Q: The target is a PqqD family protein from a Gemmatimonadales bacterium.

Target sequence: MSIRYRRNPDIEGSPMLEEMILLNPSSKQFCVLNETSSVLWDRLANPCTVDELADELCKSFEGADLATAKQDVERVLDEFQRLELVAEAP

Starting nanobody, numbered sequentially: QVQLQESGGGLVQAGGSLRLSCAGSGRGVDFFVMAWFRQAPGKEREFVSSIKWETGYTVYRDSVKGRFTIARDNAANAVYLQMNSLKPEDTAVYYCAAVEGHQMESYWGQGTQVTVSS

In silico complex, binder last:
């Protein structure tokens, strides 16, 4: 069964052109998401799997290879979890 | 390792102005976004303003728009926050924060106290 990820609902976000500024009010951490991480953040408004996130990157960026996209998603999710921006959904 | 140092805080009467500075030190500084946050005692830290280093694009909290201006000085590796028309509710410790090299995680200065008296 594939693991689903979802946003921490307490995170406040503000767009900055193609980037996002995120604030975790509990940890007081300020984070900046680049264009790729912002696409993933937007999709994570609803719980989704690594494969669904990789598909989203391939739709959003021309020439994106699915295997490479999946690796990028896994790297970004690891960072998101470390920063308490997302968690595994039940 | 880049370090951030805030300065320019102090005591000012309502309606007055202050200019905060935040300087980064270290060789190879590569700022992506710099920002100001503030925290009053017993309250959560809140966003005040940010600037995208390469373009100068700025974002402001609604309650400070028109009163505060963020600016950067590329040569000095510094940002400034010009705070005009100060109100008692602007009283807080003001923190500078930065993100480098398209990294996601930020780091912070030690903070500078701003106190606005009635």
């Amino acid at each position: 069964m594939s693991i689903r990820y979802r946003r921490n609902p307490d995170i406040e976000g503000s767009p900055m052109l193609e980037e996002m500024i995120l604030l975790n009010p509990s940890s007081k951490q300020f984070c900046v998401l680049n264009e790729t991480s912002s696409v993933l953040w937007d999709r994570l408004a609803n719980p989704c799997t690594v494969d669904e996130l990789a598909d989203e990157l391939c739709k959003s960026f021309e020439g994106a290879d699915l295997a490479t996209a999946k690796q990028d998603v896994e790297r970004v999710l690891d960072e998101f979890q470390r920063l308490e921006l997302v968690a595994e959904a039940p | 390792q880049v370090q951030l140092q805030e300065s320019g805080g102090g005591l000012v009467q309502a309606g007055g102005s202050l200019r905060l500075s935040c300087a980064g030190s270290g060789r190879g500084v590569d700022f992506f976004v710099m920002a100001w946050f503030r925290q009053a005692p017993g309250k959560e830290r809140e966003f005040v303003s940010s600037i995208k280093w390469e373009t100068g694009y700025t974002v402001y909290r609604d309650s400070v728009k028109g009163r505060f201006t963020i600016a950067r000085d590329n040569a000095a590796n510094a940002v400034y926050l010009q705070m005009n028309s100060l109100k008692p509710e602007d009283t807080a410790v003001y923190y500078c924060a930065a993100v480098e090299g398209h990294q996601m995680e930020s780091y912070w200065g030690q903070g500078t106290q701003v106190t606005v008296s009635s």

A: All structures and binding outcomes here are computed, not measured.

Q: Would the S50N mutant outcompete the starting design?

A: Plausibly not; they look evenly matched in the predictions. In CDR2, Ser50 only grazes target Met16 and Ile21. Asparagine rests against Ile21 with no evident benefit, so serine stays.

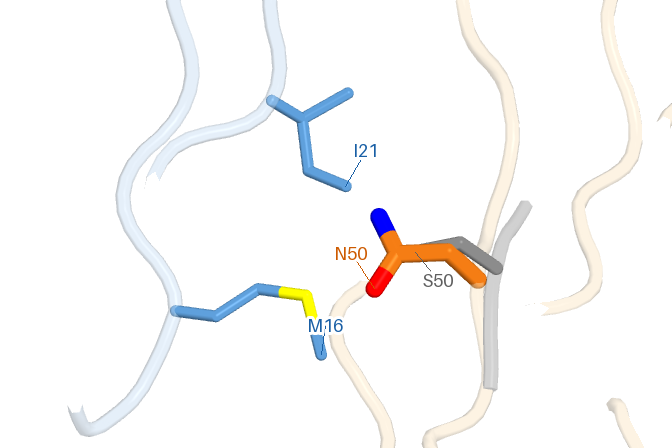
S50N beside target Met16 and Ile21, with the old side chain gray, the new one orange and target residues blue. Dashes in these pictures mark polar contacts in a single prediction; only those that persist from model to model count as bonds in the text.

Q: If the binder carried A35E, would binding get stronger?

A: No, it is predicted to weaken. Ala35 in CDR1 lies against target Phe30, where a larger, charged group probably fits poorly. The mutant has no reliable pose to confirm this.

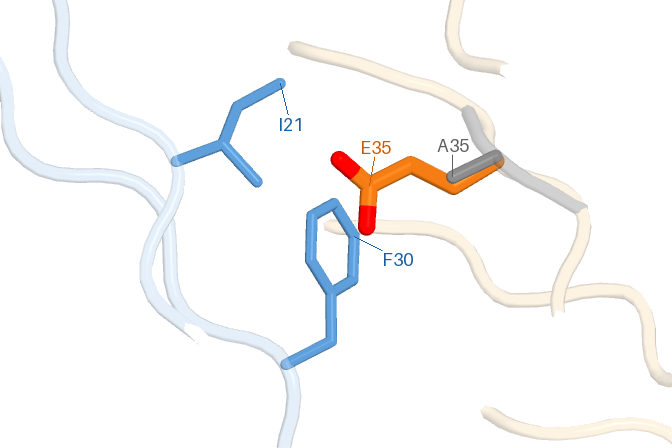
A35E laid onto the earlier design's pose, with target Ile21 and Phe30.

Q: Does E54R favour or disfavour binding?

A: Neither, as modelled. This CDR2 position makes no lasting target contact with either side chain, which probably explains why reversing its charge matters so little.

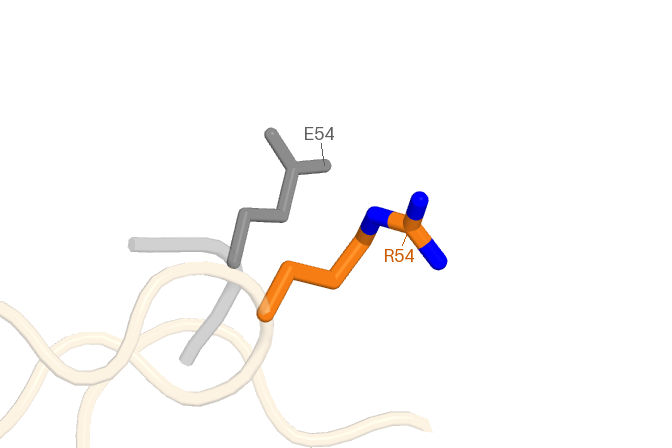
E54R, with no target residue close enough to draw.

Q: Is the binder improved by M104S?

A: It appears so, with a large predicted gain, making this the best design so far. Met104 in CDR3 pairs backbones with target Val32 and contacts Leu33, Glu79, Phe80 and Leu83. Serine merely brushes target Phe30 and Cys31, but binder Gln103 now makes the Val32 pairing, and His102 gains a hydrogen bond to target Glu19. Losing the methionine seems to let the loop settle into a better register.

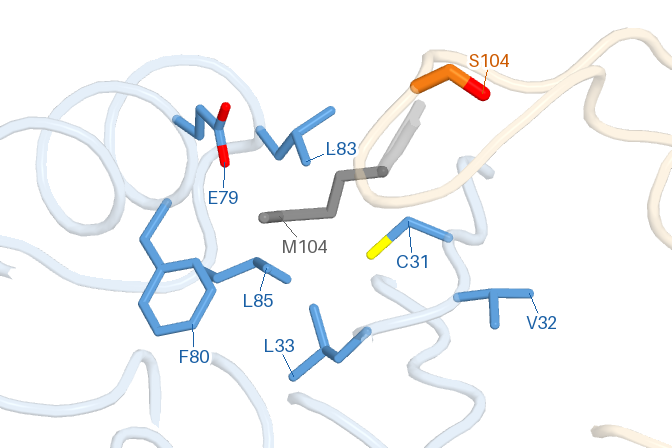
M104S with target Val32, Leu33, Phe80 and Leu83.

Q: Does F32Y/S106T damage binding?

A: It does; predicted binding suffers. In CDR1, Tyr32 keeps phenylalanine's contact with target Val32 and adds a hydrogen bond to Glu19. In CDR3, Thr106 loses serine's hydrogen bonds to target Gln29. That loss may outweigh the gain, though the substitutions are not separated.

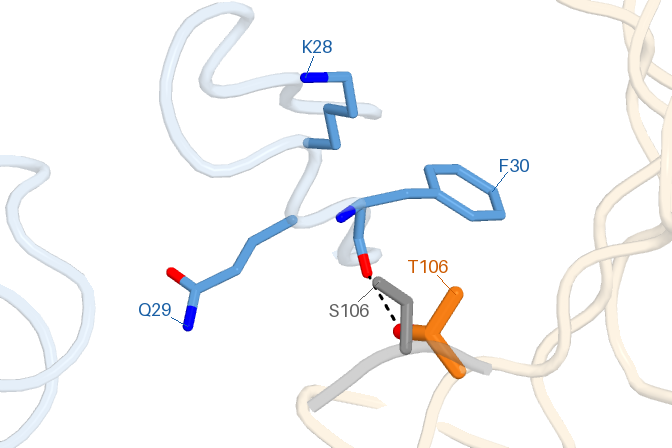
S106T with target Lys28, Gln29 and Phe30.

Q: Would Y57W outcompete the best design so far?

A: No, it is predicted to lose. Tyr57 in CDR2 covers target Met16 and Leu17, whereas tryptophan keeps only Leu17. The bulkier ring apparently cannot sit against both.

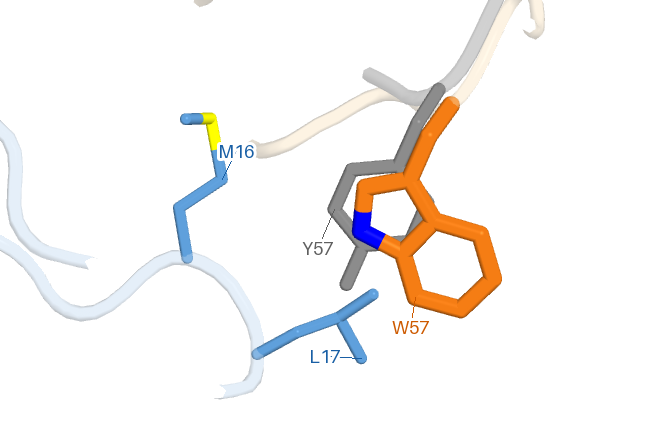
Y57W with target Met16 and Leu17.

Q: If the binder carried H102Y/Q103L, would binding get stronger?

A: Yes, it is predicted to, and both CDR3 substitutions carry forward. Tyr102 keeps histidine's hydrogen bond to target Glu19 and its contacts with Val32 and Asn34, and adds Leu33. Leu103 gives up glutamine's hydrogen bonds to target Asn34, Ser37 and Glu79, but nestles among Leu33, Glu79, Phe80 and Leu83. That largely nonpolar patch plausibly suits leucine.

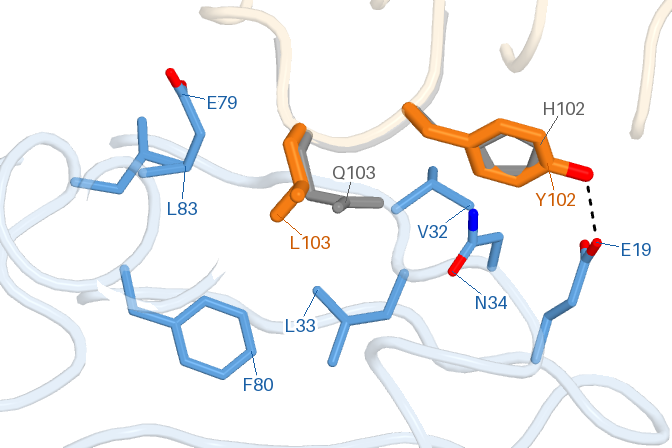
H102Y/Q103L with target Glu19, Leu33, Phe80 and Leu83.

Q: Does V33T/V99D favour or disfavour binding?

A: It strongly disfavours predicted binding. In CDR1, Thr33 keeps valine's contact with target Val32 and adds Phe30, while Asp99 in CDR3 touches Phe30 as valine does. Contacts persist, so the likely cost is placing polar groups, especially a charge, against a hydrophobic surface.

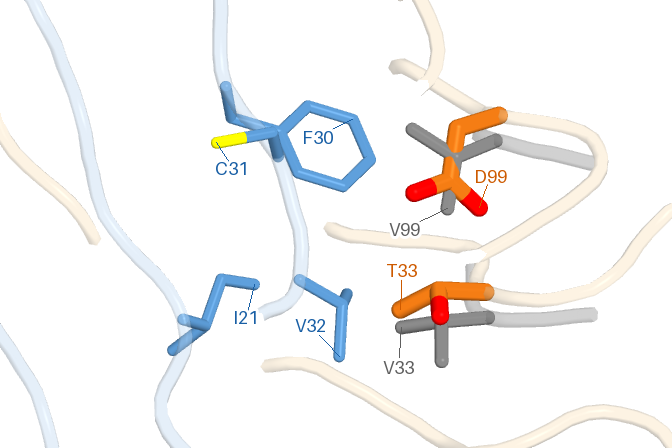
V33T/V99D with target Phe30 and Val32.

Q: Is the binder improved by V99Q/Y102N?

A: It appears not; predicted binding worsens sharply, and no dependable pose emerges. Val99 normally meets target Phe30, and Tyr102 spans target Glu19 and Val32 through Asn34. Two polar amides may replace that packing poorly, but this is uncertain.

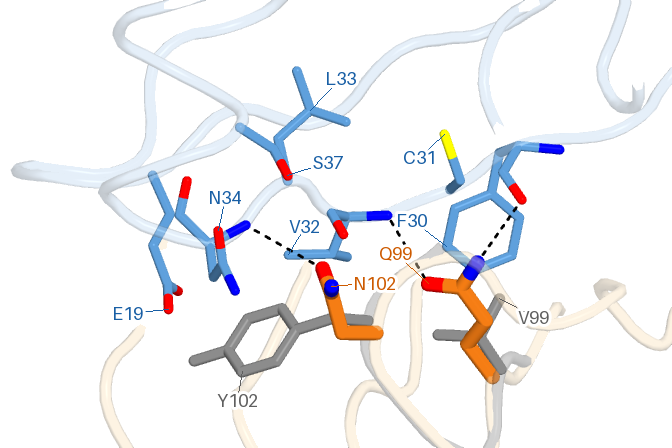
V99Q/Y102N with target Glu19, Phe30 and Val32.

Q: Does L103W/S106Y damage binding?

A: It does, severely, in the predictions. Trp103 reaches the same patch as leucine but loses the backbone hydrogen bonds to target Val32 and Arg82. Tyr106 touches target Gln29 and Phe30 without serine's hydrogen bonds, and binder Glu105 loses its salt bridge to target Arg82. The big rings may prise CDR3 away from the target strand.

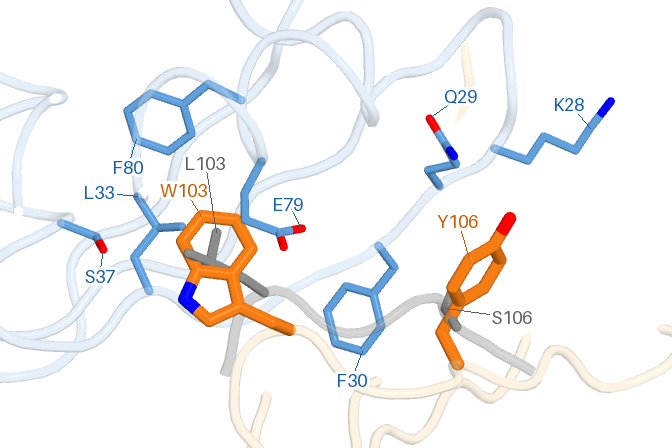
L103W/S106Y with target Gln29, Phe30, Leu33 and Phe80.

Q: Would S50R/S106I outcompete the best design so far?

A: No, it is predicted to lose heavily, and its pose is unresolved. Arginine brings bulk and charge near target Met16 and Ile21, while isoleucine lacks the hydroxyl that Ser106 offers target Gln29 and Phe30. Either could be responsible.

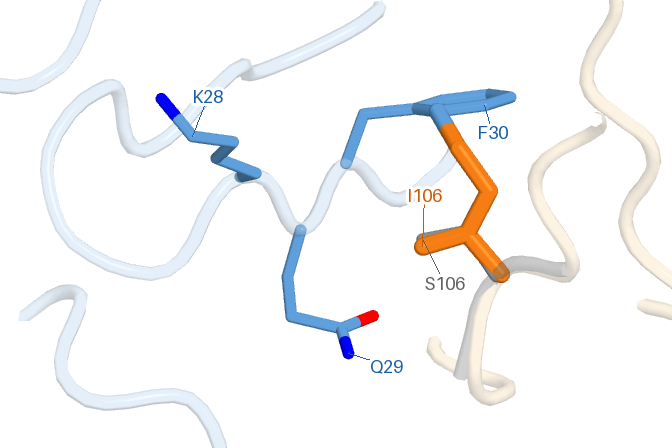
S106I with target Lys28, Gln29 and Phe30.

Q: If the binder carried L103Q, would binding get stronger?

A: No, it is expected to weaken. Glutamine regains hydrogen bonds to target Asn34, Ser37 and Glu79 but loses leucine's packing on Phe80 and Leu83. This reversal isolates position 103 and suggests that nonpolar burial is worth more here than extra hydrogen bonds.

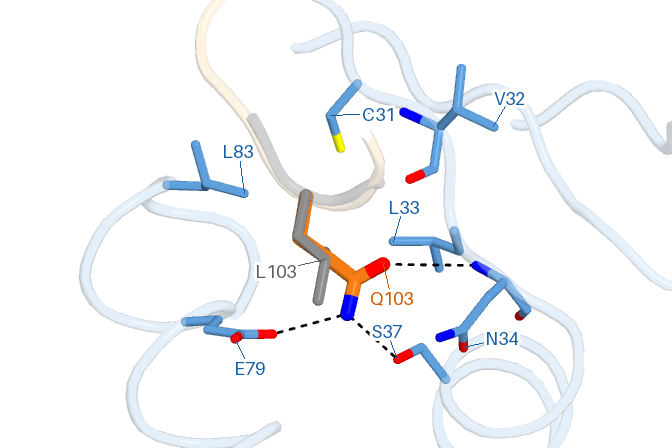
L103Q with target Leu33, Ser37, Glu79 and Leu83.

Q: Does Y102L favour or disfavour binding?

A: It greatly disfavours modelled binding. Leucine still contacts target Val32, Leu33 and Asn34, but tyrosine's hydrogen bond and packing with Glu19 disappear. Reaching that carboxylate with a donor seems important.

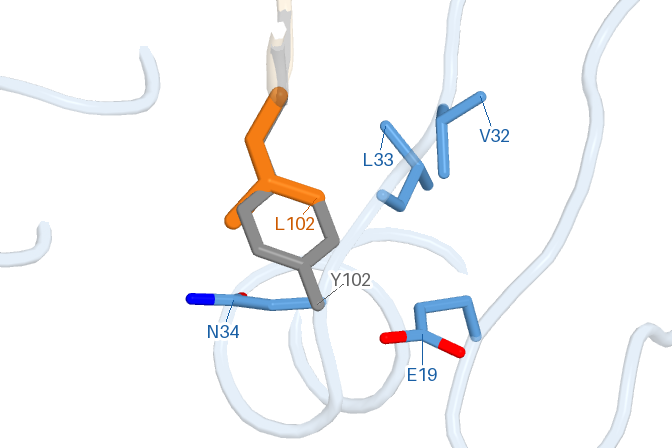
Y102L with target Glu19, Val32, Leu33 and Asn34.

Q: Is the binder improved by F32L/A98Y?

A: It appears so; predicted binding improves, and this becomes the best design so far. Leu32 touches target Val32 as phenylalanine does, and Tyr98 in CDR3, like alanine, only skims target Phe30. Nearby, binder Val33 gains contact with target Met16, and binder Val99 with target Val32. The benefit may be indirect, and neither substitution can be credited alone.

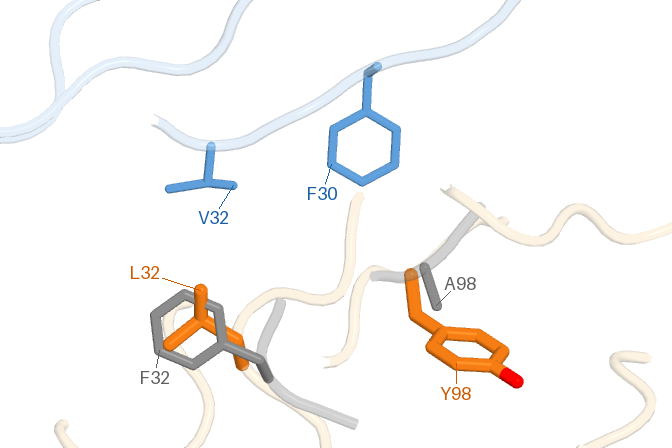
F32L/A98Y with target Phe30 and Val32.

Q: Does Y57F/S106F damage binding?

A: It does; predicted binding falls steeply. Phe57 keeps tyrosine's contacts with target Met16 and Leu17. Phe106 lies against target Lys28, Gln29 and Phe30 without serine's hydrogen bonds, and binder Trp108 loses target Lys28 and Gln29. Position 106 is the likelier cause.

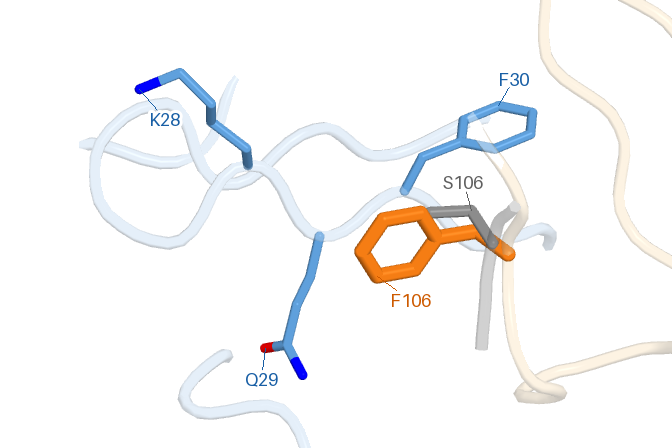
S106F with target Lys28, Gln29 and Phe30.

Q: Would Y57G/V99A outcompete the best design so far?

A: No, it is predicted to lose. Gly57 abandons target Met16 and Leu17, while Ala99 keeps target Phe30 but loses Val32. Both substitutions remove hydrophobic packing, which probably accounts for the decline.

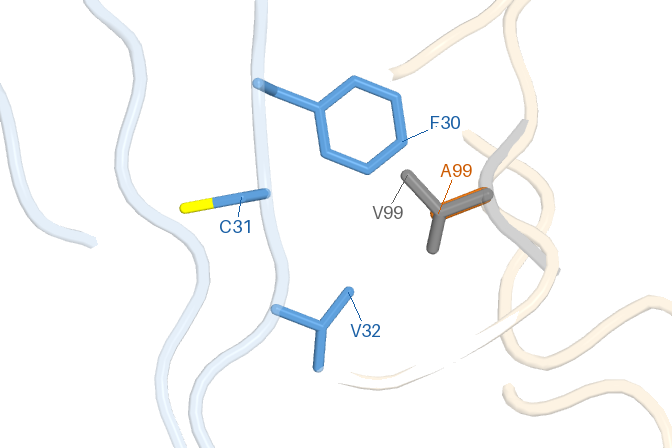
V99A with target Phe30, Cys31 and Val32.

Q: If the binder carried Y102V, would binding get stronger?

A: No, it is predicted to weaken greatly. Valine keeps target Leu33 and Asn34 but loses Val32 and Glu19. Like leucine, it is shorter than tyrosine and has no side-chain donor for the carboxylate.

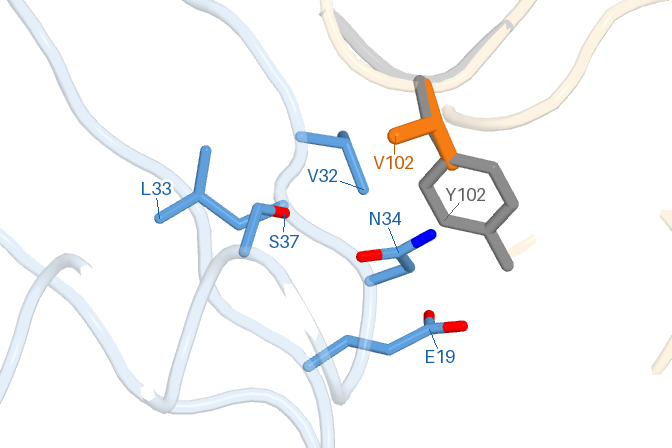
Y102V with target Glu19, Val32, Leu33 and Asn34.

Q: Which design is best overall?

A: The one carrying F32L/A98Y/H102Y/Q103L/M104S, which has a confidently modelled interface and is predicted to bind far better than the start.

Final sequence: QVQLQESGGGLVQAGGSLRLSCAGSGRGVDFLVMAWFRQAPGKEREFVSSIKWETGYTVYRDSVKGRFTIARDNAANAVYLQMNSLKPEDTAVYYCAYVEGYLSESYWGQGTQVTVSS

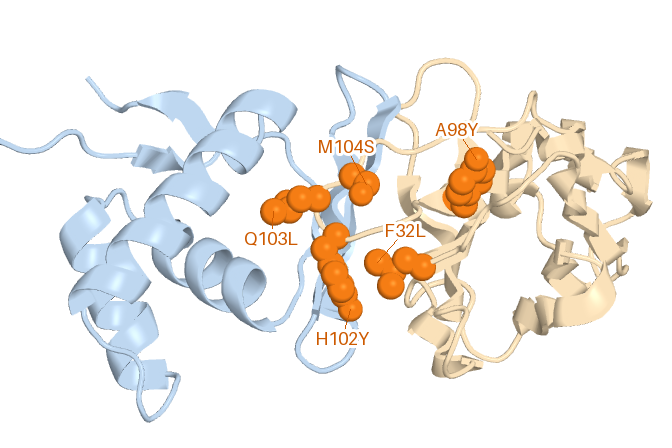
The final complex, with the target pale blue, the binder pale orange and side chains that differ from the start as orange spheres.

Q: What does this target want from a binder?

A: The predictions favour a CDR3 lying closely along the target strand from Gln29 to Leu33. Binder position 102 suits a ring that hydrogen-bonds to target Glu19. Position 103 suits leucine, pairing backbones with target Val32 and packing against Leu33, Phe80 and Leu83. Serine beats methionine at 104, and Ser106 supplies hydrogen bonds to target Gln29 and Phe30.

Around this core, they favour compact nonpolar side chains at binder positions 33, 35 and 99, near target Phe30 and Val32, and tyrosine at 57 over target Met16 and Leu17. They argue against charge beside target Phe30, aliphatic side chains at binder position 102, and tryptophan or glycine at 57. Every mutant that replaces Ser106 also fares worse, though each carries a second substitution.